The target was the general stress protein FMN-binding split barrel domain-containing protein from Actinomycetes.

Target sequence: MSDDTRSPEQIVADLIEKSPICMITTTIGPDGRLLSRPMTRQSSDFDGTLRLLAPRDGDLVSEIATNRQVNVSVQSSDGFVSVAGRAAVDDDRNAVAENWSPAVDDAWFPDGSEEATSILVHADSAEYWDSSGSSIAHIASFVRAAVSRDDRAPDMGDSGTVEL

Starting minibinder: SLSDIRVASARVDFLPDGKTVDVTVTVRYRDNGVPREFSVTARGYPTSKAALEAALRKARARLAEIEAAN

Folding the sequences together gives this model.
């Protein structure tokens, strides 16, 4: 019944579902300068890959072609996600159309899905910070219980407060 | 003397073999009011859930060592 048994992938998916917009960071230039910009994501699913939308002939596509290393971050009221990975363009027109979300994507691409392409980010790592209490409370309660048992002999351990 | 113990974050590293993962957990706490943190890593697990569970066990052991040393 509880979200307490969710995998890290499920936790990441739940956090990114809270916001359809993320920030992607790329390298611009030979000196390793980094640049970030907001982007829409096409799905909240996370099995080690993120799917984002970008302008088909835009700067992001050319930046990824030069250096595939990217970071994608999501901030929401329930927490944060940072995904470090390798980006690739996926110009499957059916996938772009099938994953199209008019509520958000029409504002970003007013002339339709033919202006957009998908960016797949294959995660090398994903880090999350969950402040909603559902995941963090589960993990923090588990850790707190172990510390309490270890401290039992004098029974003087702090009654820790888990704050998310 | 340890208070406000929490898991601040977890990081999953998907290893190049496409089959195994590492998980790093960062724990934050206060030691007599002073904020402290540490990270522990469980390596080479077949699923991220198994790696997370192992990292949490390591975090518990580390907290016990910290408490005993105080």
């Amino acid at each position: 019944m509880s979200d307490d048994t969710r995998s890290p992938e499920q936790i990441v998916a739940d956090l990114i579902e809270k916001s359809p917009i993320c920030m992607i960071t790329t390298t611009i230039g030979p000196d390793g300068r980094l640049l970030s910009r907001p982007m829409t994501r096409q799905s909240s699913d996370f099995d080690g890959t993120l799917r984002l939308l970008a302008p088909r002939d835009g700067d992001l596509v050319s930046e990824i072609a030069t250096n595939r290393q990217v970071n994608v971050s999501v901030q929401s009221s329930d927490g944060f996600v940072s995904v470090a990975g390798r980006a690739a363009v996926d110009d499957d027109r059916n996938a772009v159309a099938e994953n199209w979300s008019p509520a958000v994507d029409d504002a970003w691409f007013p002339d339709g899905s033919e202006e957009a392409t998908s960016i797949l980010v294959h995660a090398d790592s994903a880090e999350y910070w969950d402040s909603s209490g559902s995941s963090i409370a589960h993990i923090a309660s588990f850790v707190r219980a172990a510390v309490s048992r270890d401290d039992r002999a004098p029974d003087m351990g702090d009654s820790g407060t888990v704050e998310l | 003397s340890l208070s406000d113990i929490r898991v601040a974050s977890a990081r999953v590293d998907f290893l190049p073999d496409g089959k195994t993962v590492d998980v790093t957990v960062t724990v934050r706490y206060r030691d007599n009011g002073v904020p402290r943190e540490f990270s522990v890593t469980a390596r080479g697990y077949p699923t991220s859930k198994a790696a997370l569970e192992a990292a949490l066990r390591k975090a518990r052991a580390r907290l016990a060592e910290i408490e005993a040393a105080n």

All structures and binding effects described here came from computation, not from measurement.

The first trial, L2M/D4E/L63Q, ranked about the same as the starting design, which remained the current lead. Binder loop positions 2 and 4 made no lasting contact before or after. In the binder's helix, Leu63 had rested against target Val147, and the more polar glutamine gave that up. The binder shifted and also lost contacts with target Ile139 and Glu127, so the contacts alone did not explain the unchanged rank.

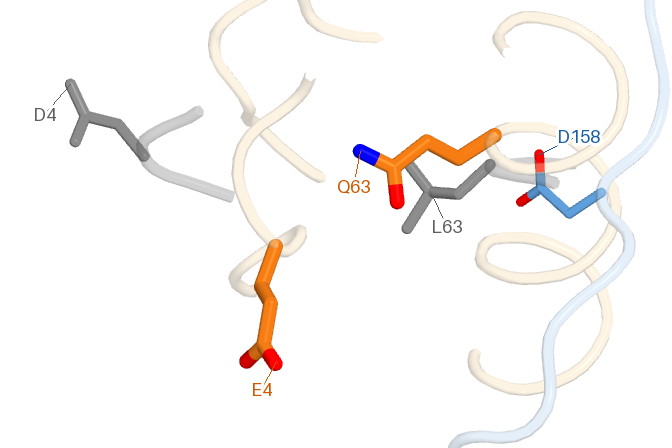
L63Q and D4E are shown with target Asp158, the old binder laid onto the new pose, with old side chains gray, new ones orange and target residues blue. Throughout, dashed lines are the polar contacts of just the one model drawn; a bond that most other predictions lack is treated as absent in the text.

With V12I/L52Y, the modelled interface improved. In the binder's first strand, Val12 had touched target Pro8 and formed a backbone hydrogen bond with target Ala126. Isoleucine, one carbon larger, kept both and also reached target Glu9. In the binder's helix, Tyr52 lay against target Pro8, as leucine had. The pose adjusted, bringing binder Arg6 against target Ile136 and binder Phe14 against target Glu9 and Ser125. Fuller packing probably helped, though neither substitution could be credited alone. Both were carried forward.

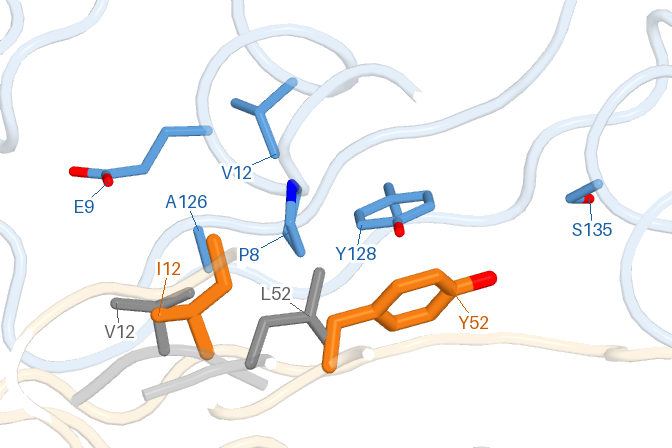
V12I and L52Y are shown with target Pro8, Glu9, Val12, Ala126, Tyr128 and Ser135.

I12E/S48A ranked far worse than the current lead. Binder Ile12 and the helix residue Ser48 had both nestled against target Pro8 and Glu9, with the serine also hydrogen-bonding to that glutamate. The variant could not be placed reliably, leaving its contacts unknown. Plausibly, a negative charge beside target Glu9 was unfavorable, and alanine had no hydroxyl to offer it.

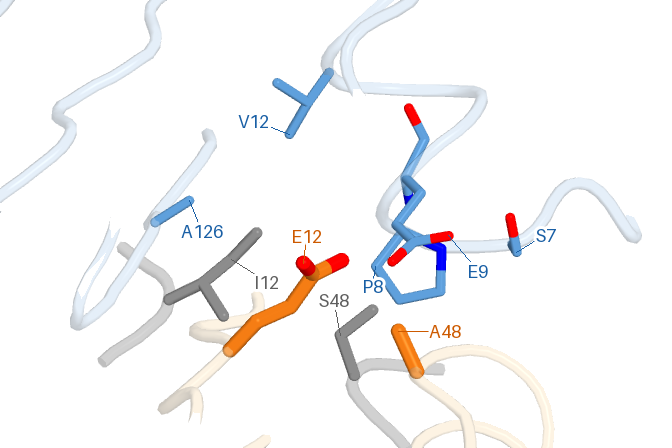
I12E and S48A are shown with target Ser7, Pro8, Glu9, Val12 and Ala126.

In the next trial, I5K/R11H/I12N, the modelled interface deteriorated sharply. In the current lead, the binder's loop residue Ile5 touched target Ile139 and Val143, its Arg11 lay along target Ser125 and Glu127, and its Ile12 covered target Pro8 and Glu9. No trustworthy arrangement emerged for the variant. Exchanging both isoleucines for polar residues may have removed too much hydrophobic packing, although the histidine could also have contributed.

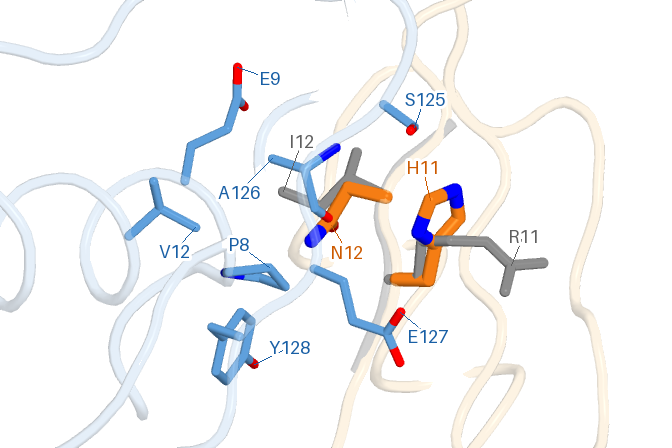
I12N and R11H are shown on the earlier design's pose, with target Pro8, Glu9 and Ser125 through Tyr128.

I12N/K49I/E65H ranked much worse. In the binder's helix, Lys49 had hydrogen-bonded to the backbone of target Thr5 and touched target Ser7, while binder Glu65 had no regular partner. The variant's position on the target was uncertain, but isoleucine could not have supplied lysine's side-chain hydrogen bond. The recurrence of a polar residue at binder position 12 also suggested a need for hydrocarbon there, without isolating that effect.

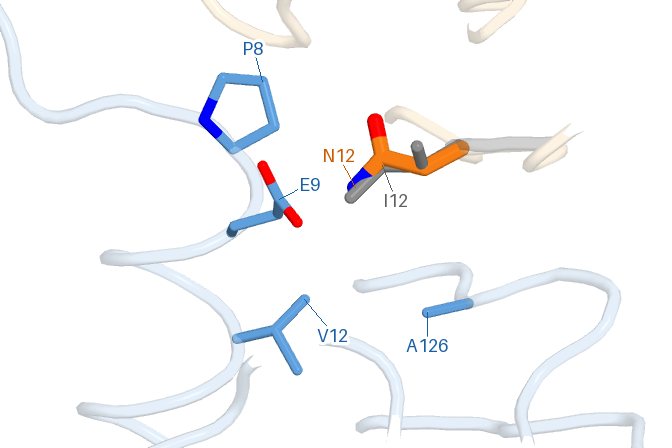
I12N is shown on the earlier design's pose, with target Pro8, Glu9, Val12 and Ala126.

The single substitution V7I left the ranking essentially unchanged. Valine and isoleucine at this position in the binder's first strand both leaned on target Ile139, and elsewhere binder Phe14 picked up target Gly48. The extra carbon apparently added little to an existing hydrophobic contact, and the current lead kept its valine.

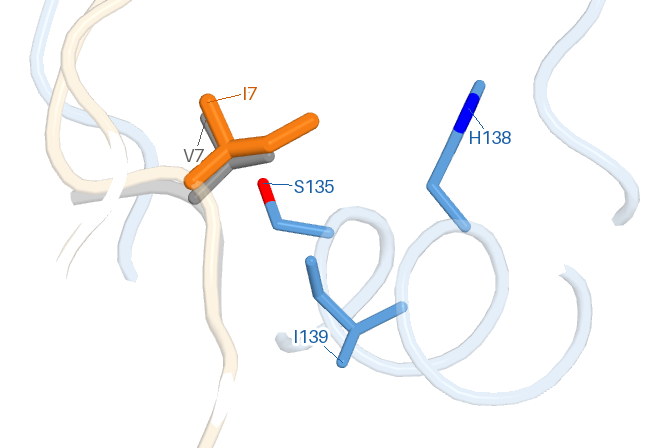
V7I is shown with target Ser135, His138 and Ile139.

With A10L/N70G, the modelled interface deteriorated. Ala10, in the binder's first strand, had touched target Tyr128 and paired with its backbone. Leucine did the same, but the binder moved. Among other gains, its Ala8 formed a backbone hydrogen bond with target Asp130, while its Ser9 lost target Glu127 and its Arg6 lost target Ile136. The binder's terminal position 70 had no stable contact in either form, so accommodating the larger leucine seemed the likelier cost.

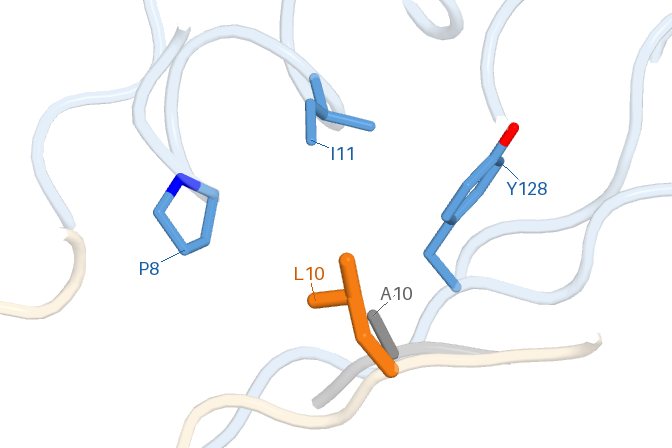
A10L is shown with target Pro8, Ile11 and Tyr128.

S48F, made on its own, ranked far worse. The binder's small serine had fitted against target Pro8 and Glu9 and donated a hydrogen bond to the latter. With phenylalanine, no dependable pose was found. The ring was probably too bulky for this close approach between helices, and it could not replace the hydroxyl.

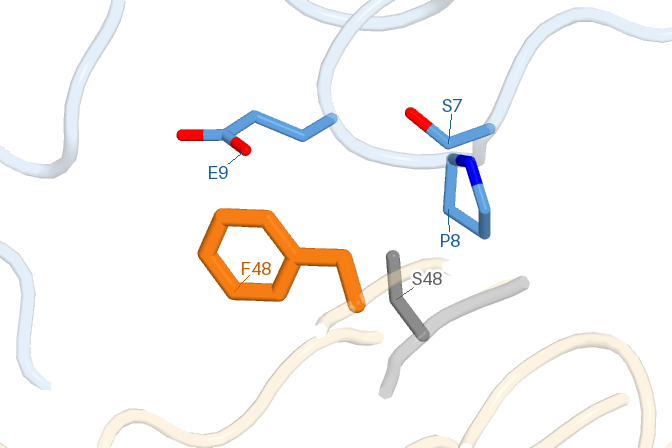
S48F is shown with target Ser7, Pro8 and Glu9.

A10V, made on its own, ranked far better. Binder Val10 preserved alanine's packing and backbone hydrogen bond with target Tyr128 and additionally reached target Pro8, although binder Phe14 lost touch with target Phe46. Valine's compact, branched side chain suits a strand, and here it seemed to fill a small space between the target's proline and tyrosine that neither alanine nor leucine had bridged. This variant became the current lead.

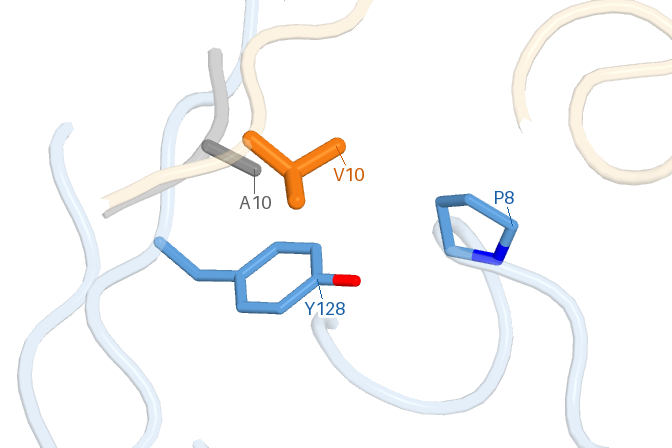
A10V is shown with target Pro8 and Tyr128.

The trial of R6K/F14L/E67Q gave a design that ranked worse. In the binder's first strand, Phe14 had spread across target Glu9, Ala123 and Ser125, whereas leucine retained only the backbone hydrogen bond to target Asp124. Binder Arg6 had grazed target Ile139, and binder Glu67 had met target Leu164, but neither replacement held a contact in the shifted pose. Losing the broad aromatic surface was a reasonable explanation, though not separable from the other losses.

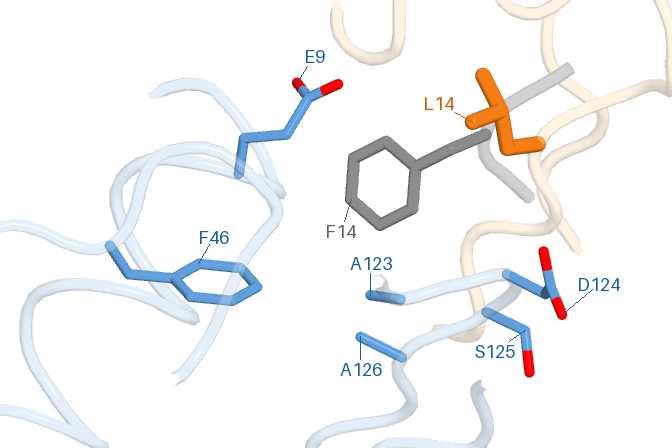
F14L is shown with target Glu9, Phe46 and Ala123 through Ala126.

Under I12L/F14H/A69Y, the modelled interface deteriorated greatly. The pose changed, yet binder Leu12 kept isoleucine's partners and added target Tyr128. Binder His14 kept the backbone pairing but traded phenylalanine's packing for a hydrogen bond to target Glu9. Position 69 in the binder's helix made no sustained contact either way. The new polar bond may have been poor compensation for the lost packing, or leucine's different branching may have fitted less well.

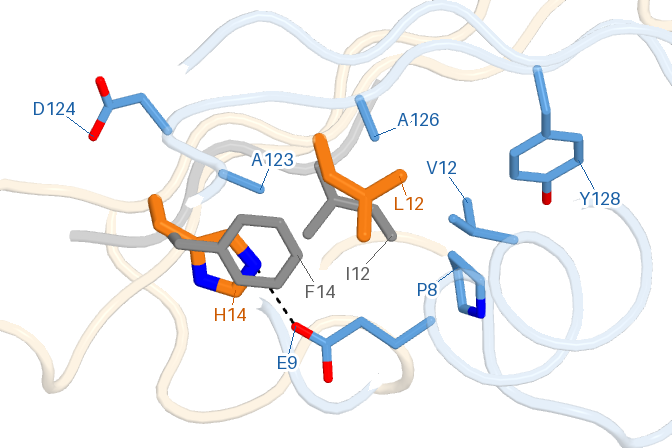
I12L and F14H are shown with target Pro8, Glu9, Val12, Ala123, Asp124, Ala126 and Tyr128.

V10I/N70Y ranked far worse than the current lead. Binder Ile10 still touched target Tyr128 and paired with its backbone, but the binder shifted and valine's contact with target Pro8 disappeared. Binder Tyr70, like the asparagine before it, found no consistent partner. The result pointed to a tight size limit at position 10, although an effect of the terminal tyrosine could not be excluded.

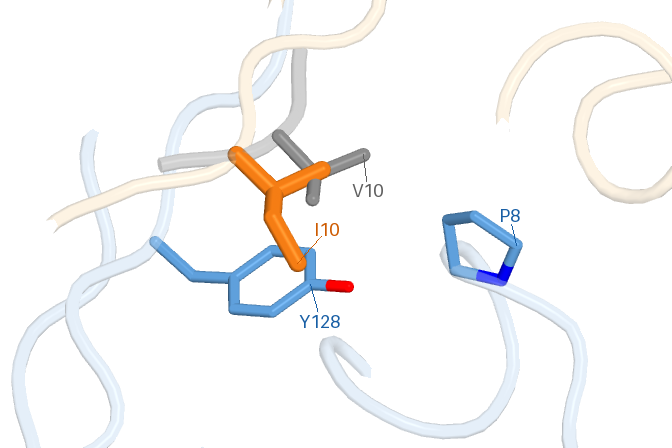
V10I is shown with target Pro8 and Tyr128.

Next came D31N/N32R/R60A, and the modelled interface improved. Binder positions 31 and 32, in the second strand and the adjoining loop, had no persistent target contact before or after. In the binder's helix, Ala60 sat against target Phe142 as arginine had, and a shift in pose brought binder Leu56 onto target Ile139. Removing a long, charged side chain may have let the helix settle on this hydrophobic patch, but no variant tested that alone. All three substitutions entered the current lead.

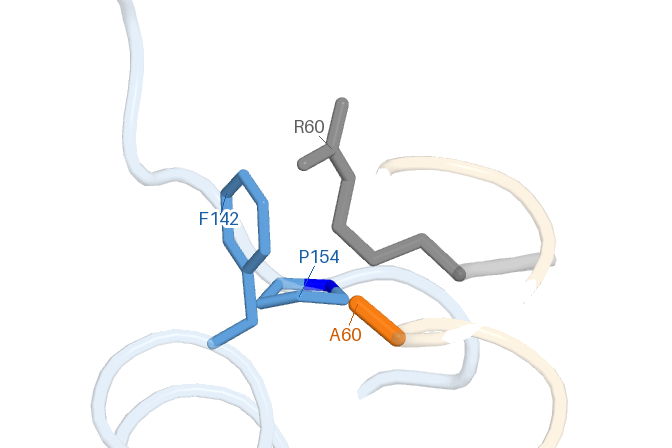
R60A is shown with target Phe142 and Pro154.

S48K/Y52L ranked much worse. Binder Ser48 had hydrogen-bonded to both the side chain and the backbone of target Glu9. Lysine, despite its complementary charge, bonded instead to the backbone of target Phe46. Binder Leu52 kept tyrosine's contact with target Pro8 and added target Glu9. As the binder moved, its helix gained target Val143 and Val147, but its Ile5, Arg6 and Val10 lost target Ile139, Ile136 and Pro8, respectively. The long lysine probably disturbed the fit, although the return to leucine could have shared the blame.

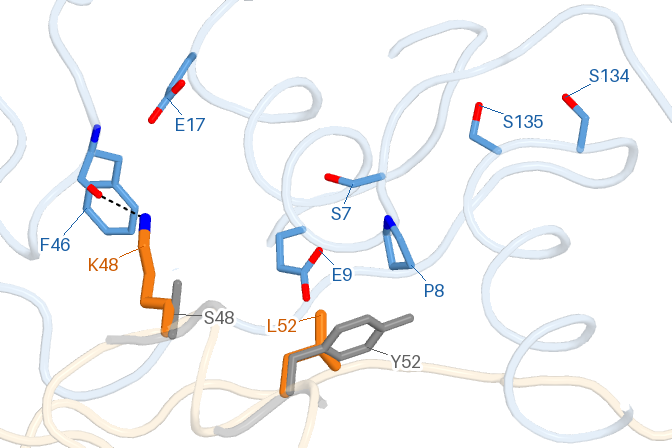
S48K and Y52L are shown with target Ser7, Pro8, Glu9, Glu17, Phe46, Ser134 and Ser135.

With V10E/A64I, the design ranked worse. Binder Glu10 kept the packing and backbone pairing with target Tyr128 and added side-chain hydrogen bonds to that tyrosine and target Ser135, but it no longer touched target Pro8. In the binder's helix, Ala64 had only brushed target Ala146 and Asp151, whereas isoleucine packed against target Ala146 and Val147. Elsewhere, contacts were both gained and lost, the losses including binder Ser48's bond to the target Glu9 backbone. The new hydrogen bonds perhaps failed to repay the cost of drawing a charge out of water.

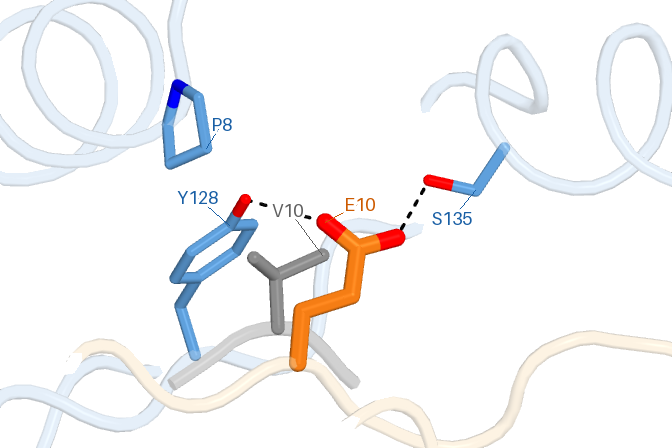
V10E is shown with target Pro8, Tyr128 and Ser135.

S48Y/K49N made the modelled interface deteriorate severely. Binder Tyr48 merely skimmed target Pro8 and lacked serine's hydrogen bonds to target Glu9, while binder Asn49 lost lysine's hold on target Thr5 and Ser7. The pose changed, and the binder's Val10, Arg11 and Ile12 lost packing against target Pro8, Ser125 and Glu9, respectively. A bulkier residue at 48 and a shorter one at 49 seemed to unseat the helix and disturb the strand with it.

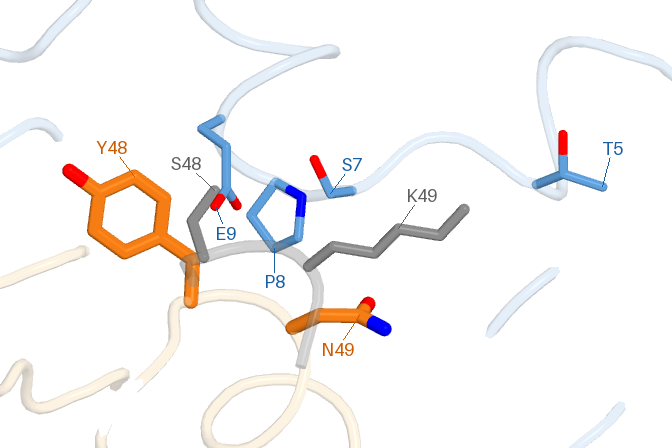
S48Y and K49N are shown with target Thr5, Ser7, Pro8 and Glu9.

The best design overall therefore carried A10V/V12I/D31N/N32R/L52Y/R60A. It ranked far better than the start, and its interface was predicted with confidence.

Final sequence: SLSDIRVASVRIDFLPDGKTVDVTVTVRYRNRGVPREFSVTARGYPTSKAAYEAALRKAAARLAEIEAAN

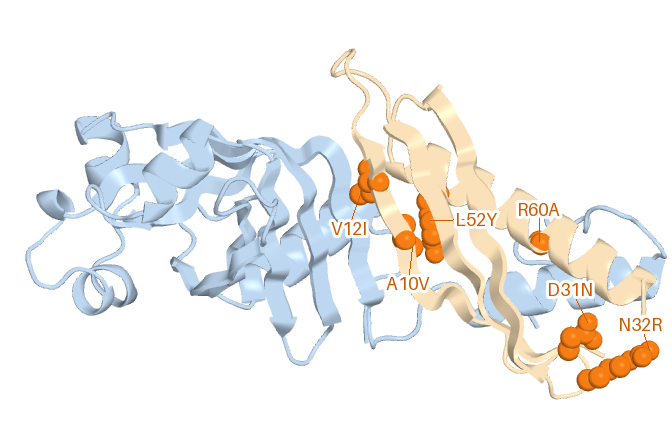
The whole final complex is shown with the target pale blue, the binder pale orange and the side chains that differ from the start as orange spheres.

Taken together, the predictions favored a binder whose first strand paired, through the backbone at positions 10, 12 and 14, with target Tyr128, Ala126 and Asp124, while its side chains packed around target Pro8 and Glu9. The clearest gain came from valine at binder position 10, where designs with alanine, leucine, isoleucine or glutamate all fared worse. Isoleucine at 12 and phenylalanine at 14 were also favored, on the evidence of combined substitutions.

In the binder's helix, the predictions favored a small hydrogen-bonding serine at 48, facing target Glu9. Less certainly, they favored lysine at 49 reaching the target Thr5 backbone, tyrosine at 52 against target Pro8, and nonpolar Leu56 and Ala60 against target Ile139 and Phe142. The changes to avoid were bulk at binder position 48, polar or acidic residues at 12, loss of the phenyl ring at 14, and side chains larger than valine at 10, even when they brought new contacts.